The site on halocyanin posed a problem of mixed chemistry: its loops and short helical stretches set charged side chains and backbone hydrogen-bonding groups beside proline, alanine and phenylalanine. A helical minibinder of 79 residues had to accommodate both polar and nonpolar surface. All structures and outcomes here were computed, and no affinity measurements support them.

Target sequence: MKDISRRRFVLGTGATVAAATLAGCNGNGNGNGNGNGNGEPDTPEGRADQFLTDNDALMYDGDITDETGQDEVVVVTGAGNNGFAFDPAAIRVDVGTTVTWEWTGDGGAHNVVSEPESDFEFESDRVDEEGFTFEQTFDDEGVALYVCTPHRAQGMYGAVIVE

Starting binder: QKEESKKKLLKKMKKLDKLMKKLEKIFKKLKKKLKGKGKQFNRTKKYFEKLKKKPEPTEEDEEIYDEMYYFLQYLLKQN

In silico complex, binder last:
Amino acid sequence: MKDISRRRFVLGTGATVAAATLAGCNGNGNGNGNGNGNGEPDTPEGRADQFLTDNDALMYDGDITDETGQDEVVVVTGAGNNGFAFDPAAIRVDVGTTVTWEWTGDGGAHNVVSEPESDFEFESDRVDEEGFTFEQTFDDEGVALYVCTPHRAQGMYGAVIVE
Amino acid sequence: QKEESKKKLLKKMKKLDKLMKKLEKIFKKLKKKLKGKGKQFNRTKKYFEKLKKKPEPTEEDEEIYDEMYYFLQYLLKQN
């Protein structure tokens, strides 16, 4: 079996990860959010905020960076003082936008891996090389919720709202 | 087949136990040096305590422990 995933540099091609199903995205909070004053976790903004807040995402201050109107958006992978952040941690983009994660080479090896609660499914290679890129073109509305798996403890999480 | 799987698991558990003991020592040392500062240090420690409770660590969990060690060594050098 191989761990060697092939890097793909094709910007704007049909390399879309639209395989995420929305069957399970629903408006029921469950019992744990009751009565403690939280906003609705089912909205795209609420889902992103809850996810990033619960995981103490680095470089997330509660603001979602508006990148609508852009064809391509770059997320710095390995940002922050120790290289353990995605910058911006939270973005909003239009349907059809290509998001490119670009590695700084700081903080050791990183990957970009969707979490199960994400509406989209994607997984990059785990790489420590400066200048490495990983791209996703988001062709459907939804929320991408992702992590760098080796750096869960340091708070290396991000979100993309696609609208 | 079965015996080799048990032997491999035992070796892995011993390695992880050694790493966790090293982490505990470094966490104590850094707590003293940082004097309660360091949001990222504090989060990493909380995560470590949560992860320790897991009865059977996955390969991902082992990578997380390895990166905790790397991060803490970095902090020791800076302080």

The binder met the site with its second and third helices. Each variant was compared with the reference, the best design up to that point.

## Variant 1: positions 55 and 67

Changing P to E at position 55 and E to G at position 67 was predicted to leave the binder better able to bind. Loop position 55 had no steady target contact either way. On helix 3, E67 had packed against target P150 and H151 and hydrogen-bonded to H151, whereas glycine only grazed them. Binder E63 gained contacts with target T149 and P150, and T44 with A153, although R43 and I64 lost some packing. Removing the side chain may have let the helices settle differently, but neither change was tested alone. This variant became the reference.

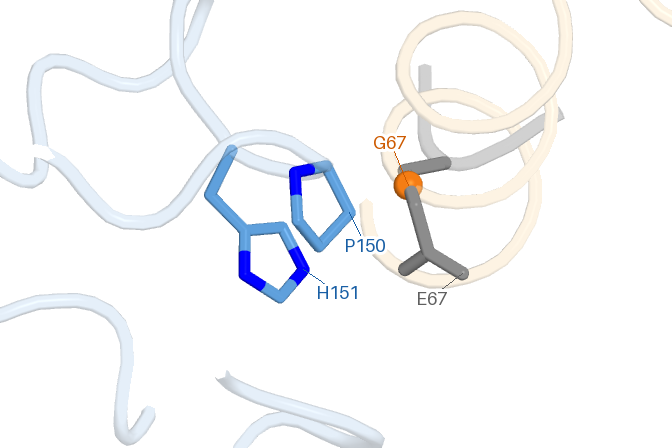
E to G at position 67 beside target P150 and H151, with the old side chain gray, the new residue orange and the target blue. These views use one predicted model apiece and draw its polar contacts as dashes; the text follows the consensus of the predictions, so the two can differ.

## Variant 2: positions 43 and 63

R to K at position 43 with E to K at position 63 gave a probable severe impairment. Binder R43, on helix 2, had formed a salt bridge with target D56 and hydrogen bonds to the backbone of N55, R152 and A153. E63 had lain against target R126. Lysine offers fewer hydrogen-bond donors than arginine, and at 63 it might have repelled R126. No reliable complex emerged, so these explanations remained conjecture, and both changes were dropped.

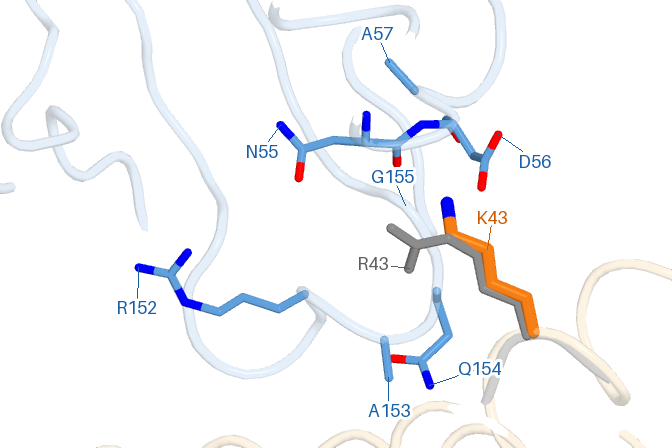
R to K at position 43, laid onto the earlier pose, near target N55, D56, R152 and A153.

## Variant 3: position 63

Introducing E to M at position 63 raised the predicted affinity. Glutamate had hydrogen-bonded to target T149 and packed against R126 and P150; methionine gave up the hydrogen bond and packed against all three. Its flexible, nonpolar chain probably suited the proline ring and its neighbors without the cost of partly burying a charge. This variant became the reference.

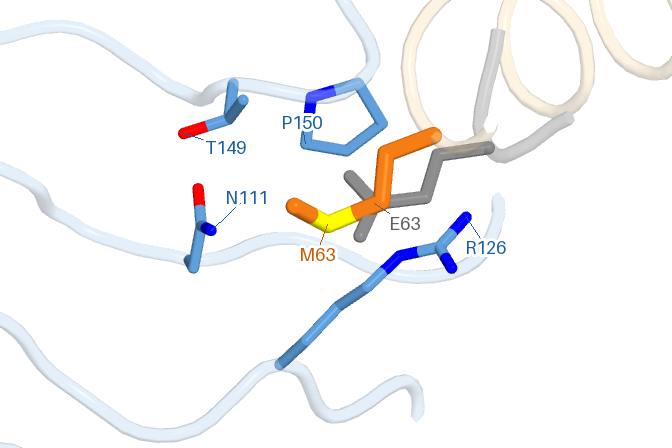
E to M at position 63 among target R126, T149 and P150.

## Variant 4: positions 66 and 67

D to E at position 66 with G to A at position 67 was expected to lower affinity. Binder D66 had formed a salt bridge with target R126, which the longer glutamate did not maintain. A67 packed against target P150, and binder R43 and I64 also gained packing. The lost charge pair may have outweighed these gains, though the changes were not separated. The reference stood.

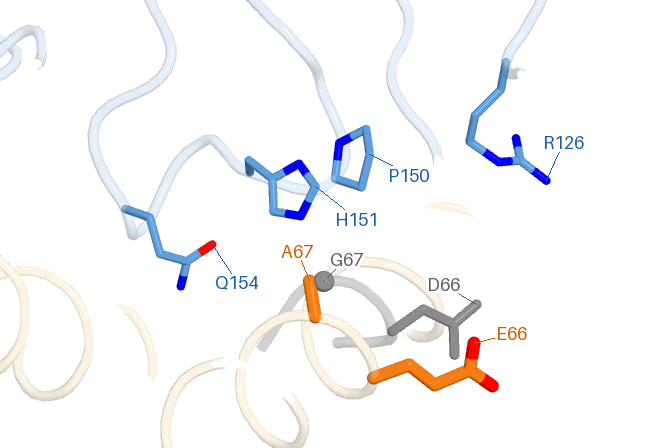
G to A at position 67 and D to E at position 66, with target R126, P150 and H151.

## Variant 5: positions 40 and 46

Q to N at position 40 with K to R at position 46 brought a predicted loss of affinity. Position 46 stayed clear of the target. The shorter N40 still engaged target Q154 but lost the hydrogen bond to N82. Binder R43 exchanged a backbone bond with target R152 for one with D56, and T44 lost its bond to the A153 backbone. Glutamine's reach apparently helped position helix 2, and the reference was kept.

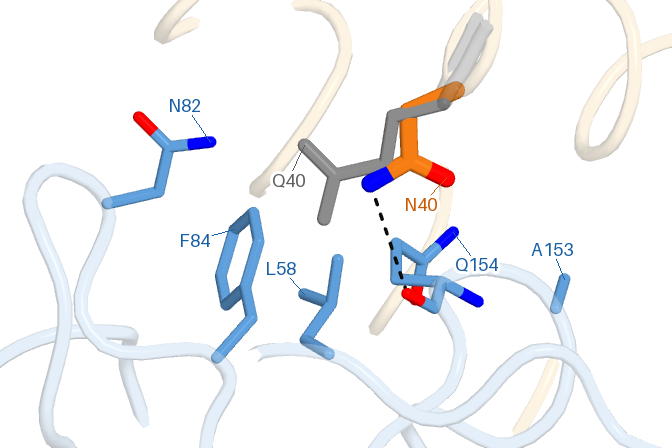
Q to N at position 40 near target L58, N82 and Q154.

## Variant 6: position 47

Y to A at position 47 was predicted to make the binder less able to bind. The tyrosine ring had covered target R152 and A153, while alanine scarcely reached A153. The binder shifted and its M68 lost contact with A153. A new salt bridge from binder K39 to target D56 apparently could not replace the lost packing, so Y47 stayed.

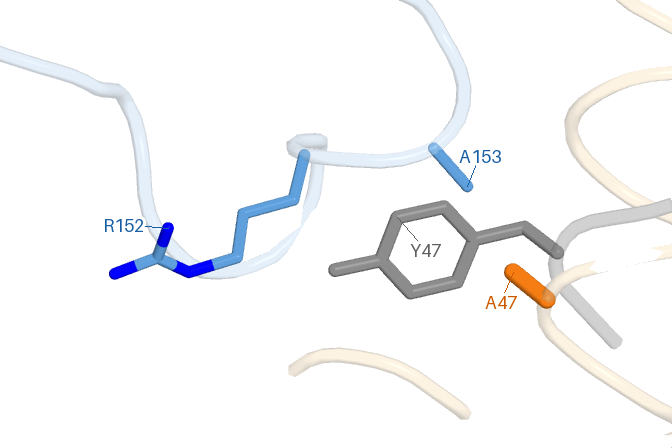
Y to A at position 47 opposite target R152 and A153.

## Variant 7: positions 60 and 70

E to D at position 60 with Y to E at position 70 gave a probable improvement. D60 still touched target T149 but lost the salt bridge to R152. Y70 had rested on target F84, G107 and G108; E70 kept G108 and hydrogen-bonded to H151 and the A109 backbone. The binder shifted, bringing its Y74 against F84. A carboxylate plausibly suited these polar groups, although the gain belonged to the pair of changes. This variant became the reference.

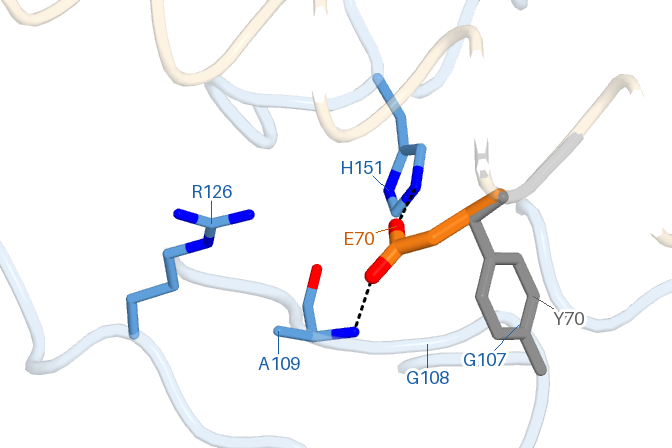
Y to E at position 70 near target G108, A109 and H151, with the old binder laid onto the new pose.

## Variant 8: positions 4 and 59

Introducing E to F at position 4 and E to Q at position 59 left predicted affinity about the same. Neither original residue had steadily touched the target. In a shifted pose, F4 met target L11 and Q59 met F9, while binder K12 and M13 also reached that N-terminal segment and D60 lost target T149. These contacts outside the main site brought no evident net benefit, and neither change was kept.

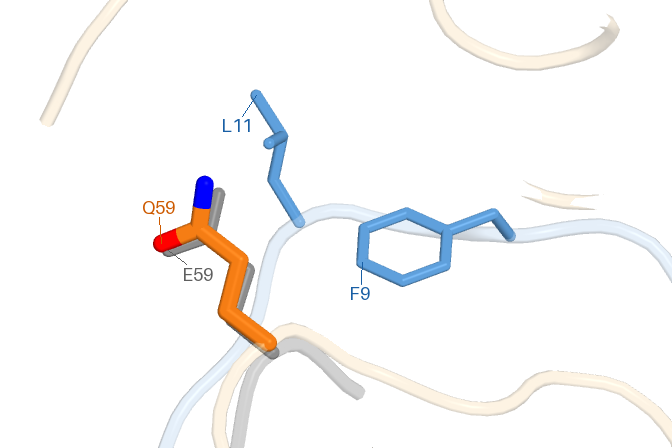
E to Q at position 59 with target F9 and L11, the old binder laid onto the new pose.

## Variant 9: positions 43 and 71

R to K at position 43 with F to A at position 71 was expected to weaken binding. K43 kept the salt bridge to target D56, but its backbone partners became D56 and Q154 instead of N55, R152 and A153. A71 still touched target F84 and Q154, with less surface to offer. The binder moved, its Y74 reaching target G107 and its T44 losing A153. Either change could have been responsible, and the reference stood.

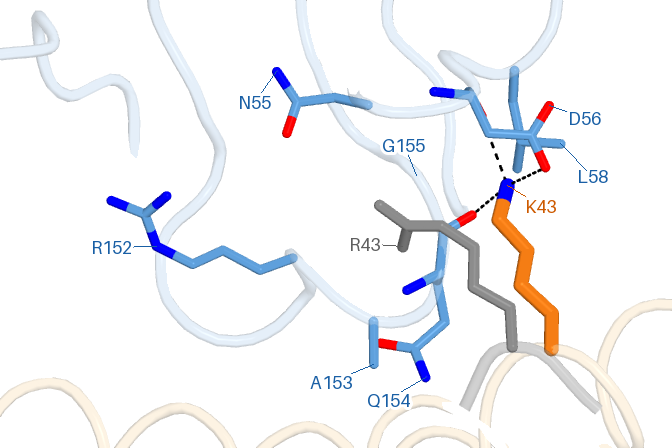
R to K at position 43 among target N55, D56, R152, A153 and Q154.

## Variant 10: positions 9 and 50

L to M at position 9 with K to R at position 50 produced no appreciable change in predicted affinity. These conservative changes, on helices 1 and 2, involved no steady target contact before or after. The reference was retained.

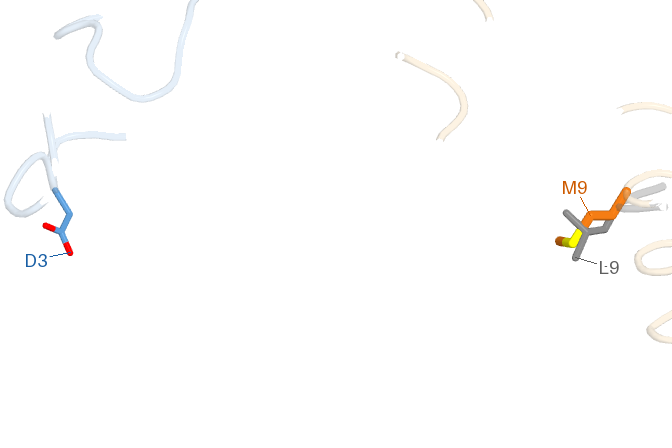
L to M at position 9, shown with target D3.

## Variant 11: position 71

F to W at position 71 was predicted to leave the binder less able to bind. Both rings packed against target F84 and Q154, so the contacts did not explain the decline. The bulkier indole may have fitted less well, and F71 stayed.

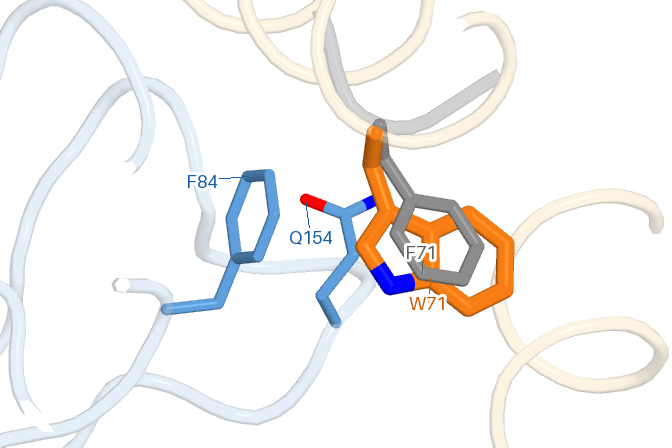
F to W at position 71 against target F84 and Q154.

## Variant 12: position 43

For R to Y at position 43, the prediction was a severe impairment. Tyrosine packed against target D56 and A153 but reproduced neither the salt bridge nor the backbone hydrogen bonds. The binder shifted and its Y74 lost target F84. This single change suggested that arginine's charge and spread of donors anchored helix 2, and R43 was kept.

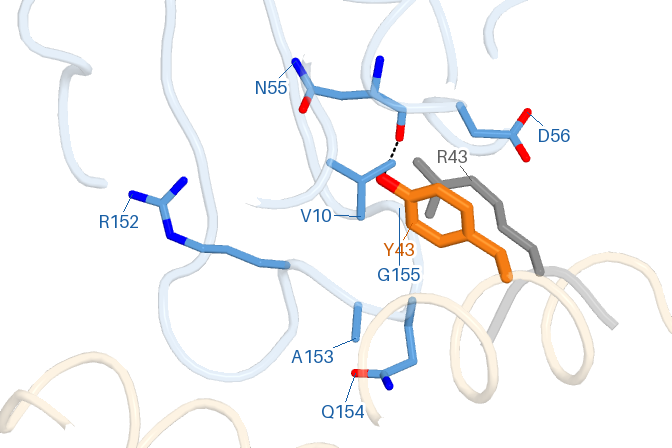
R to Y at position 43 near target N55, D56, R152 and A153.

## Variant 13: position 68

Introducing M to L at position 68 lowered the predicted affinity. Methionine had packed against target A153, whereas leucine only brushed P150, A153 and Q154. Although binder R43 gained packing on A153, the shorter, branched leucine probably filled the space less well. M68 remained.

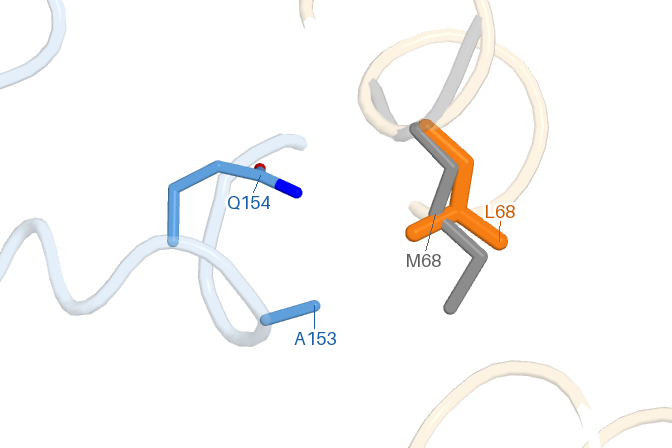
M to L at position 68 beside target A153 and Q154.

## Variant 14: positions 47 and 63

Y to W at position 47 with M to F at position 63 was expected to reduce affinity. W47 still covered target R152 and A153, but F63 kept only P150, losing R126 and T149. The binder shifted and its D60 also left T149. A rigid ring may have followed this surface less well than methionine, though tryptophan could have contributed. Neither change was kept.

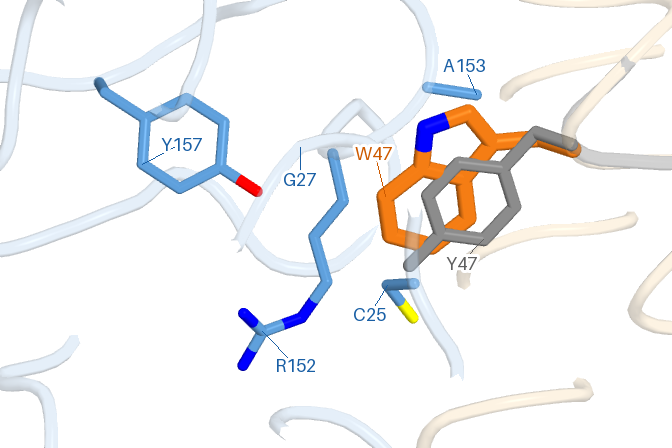
Y to W at position 47 near target R152 and A153, with the old binder laid onto the new pose.

## Variant 15: positions 40 and 50

Q to D at position 40 with K to R at position 50 brought a large predicted loss. Q40 had packed against target L58 and Q154 and hydrogen-bonded to the Q154 backbone; D40 only grazed L58 and N82. In the shifted pose, binder R43 traded its backbone bonds with target R152 and A153 for one with Q154, and T44 lost its bond to A153. R50 reached the backbone of target L22. Since R50 had been tolerated in variant 10, the likelier cause was aspartate, which is short and lacks an amide donor. The reference stood.

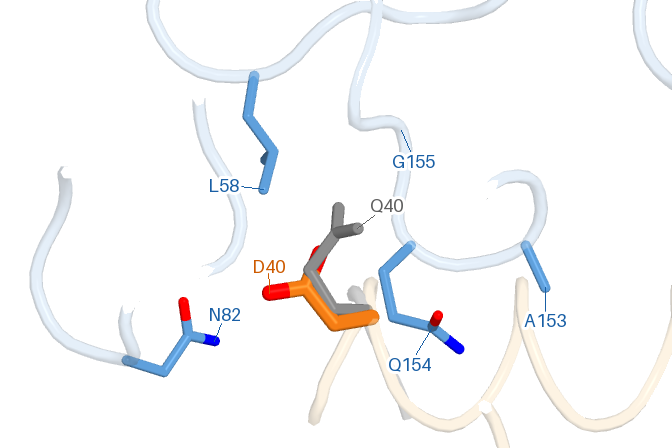
Q to D at position 40 near target L58, N82 and Q154.

## What the target asked of a binder

The best design was variant 7, predicted to bind far better than the start and modelled with a confident interface. It carried E55, D60, M63, G67 and E70.

Final binder: QKEESKKKLLKKMKKLDKLMKKLEKIFKKLKKKLKGKGKQFNRTKKYFEKLKKKEEPTEDDEMIYDGMYEFLQYLLKQN

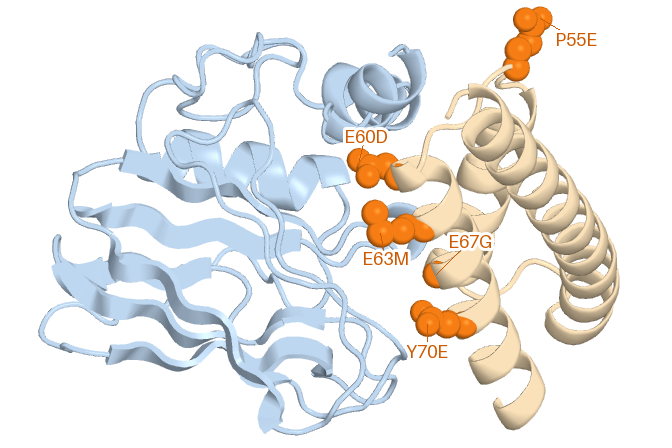
The final complex, with the target pale blue, the binder pale orange and side chains that differ from the start as orange spheres.

On helix 2, the predictions favored long hydrogen-bond donors: R43 for target D56 and the nearby backbone, and Q40 for Q154. Binder T44 and the aromatic Y47 engaged target A153, and K39 added a salt bridge to D56.

On helix 3, they favored flexible methionines, M63 against target R126, T149 and P150 and M68 against A153, with F71 and Y74 on F84. Binder D66 paired with target R126, and E70, beside the small G67, bonded to H151 and A109, although these choices were tested only in pairs.

The predictions argued against replacing R43, shortening Q40, removing the ring at 47, enlarging it at 71 or putting leucine at 68. Changes away from the main site showed no benefit on their own.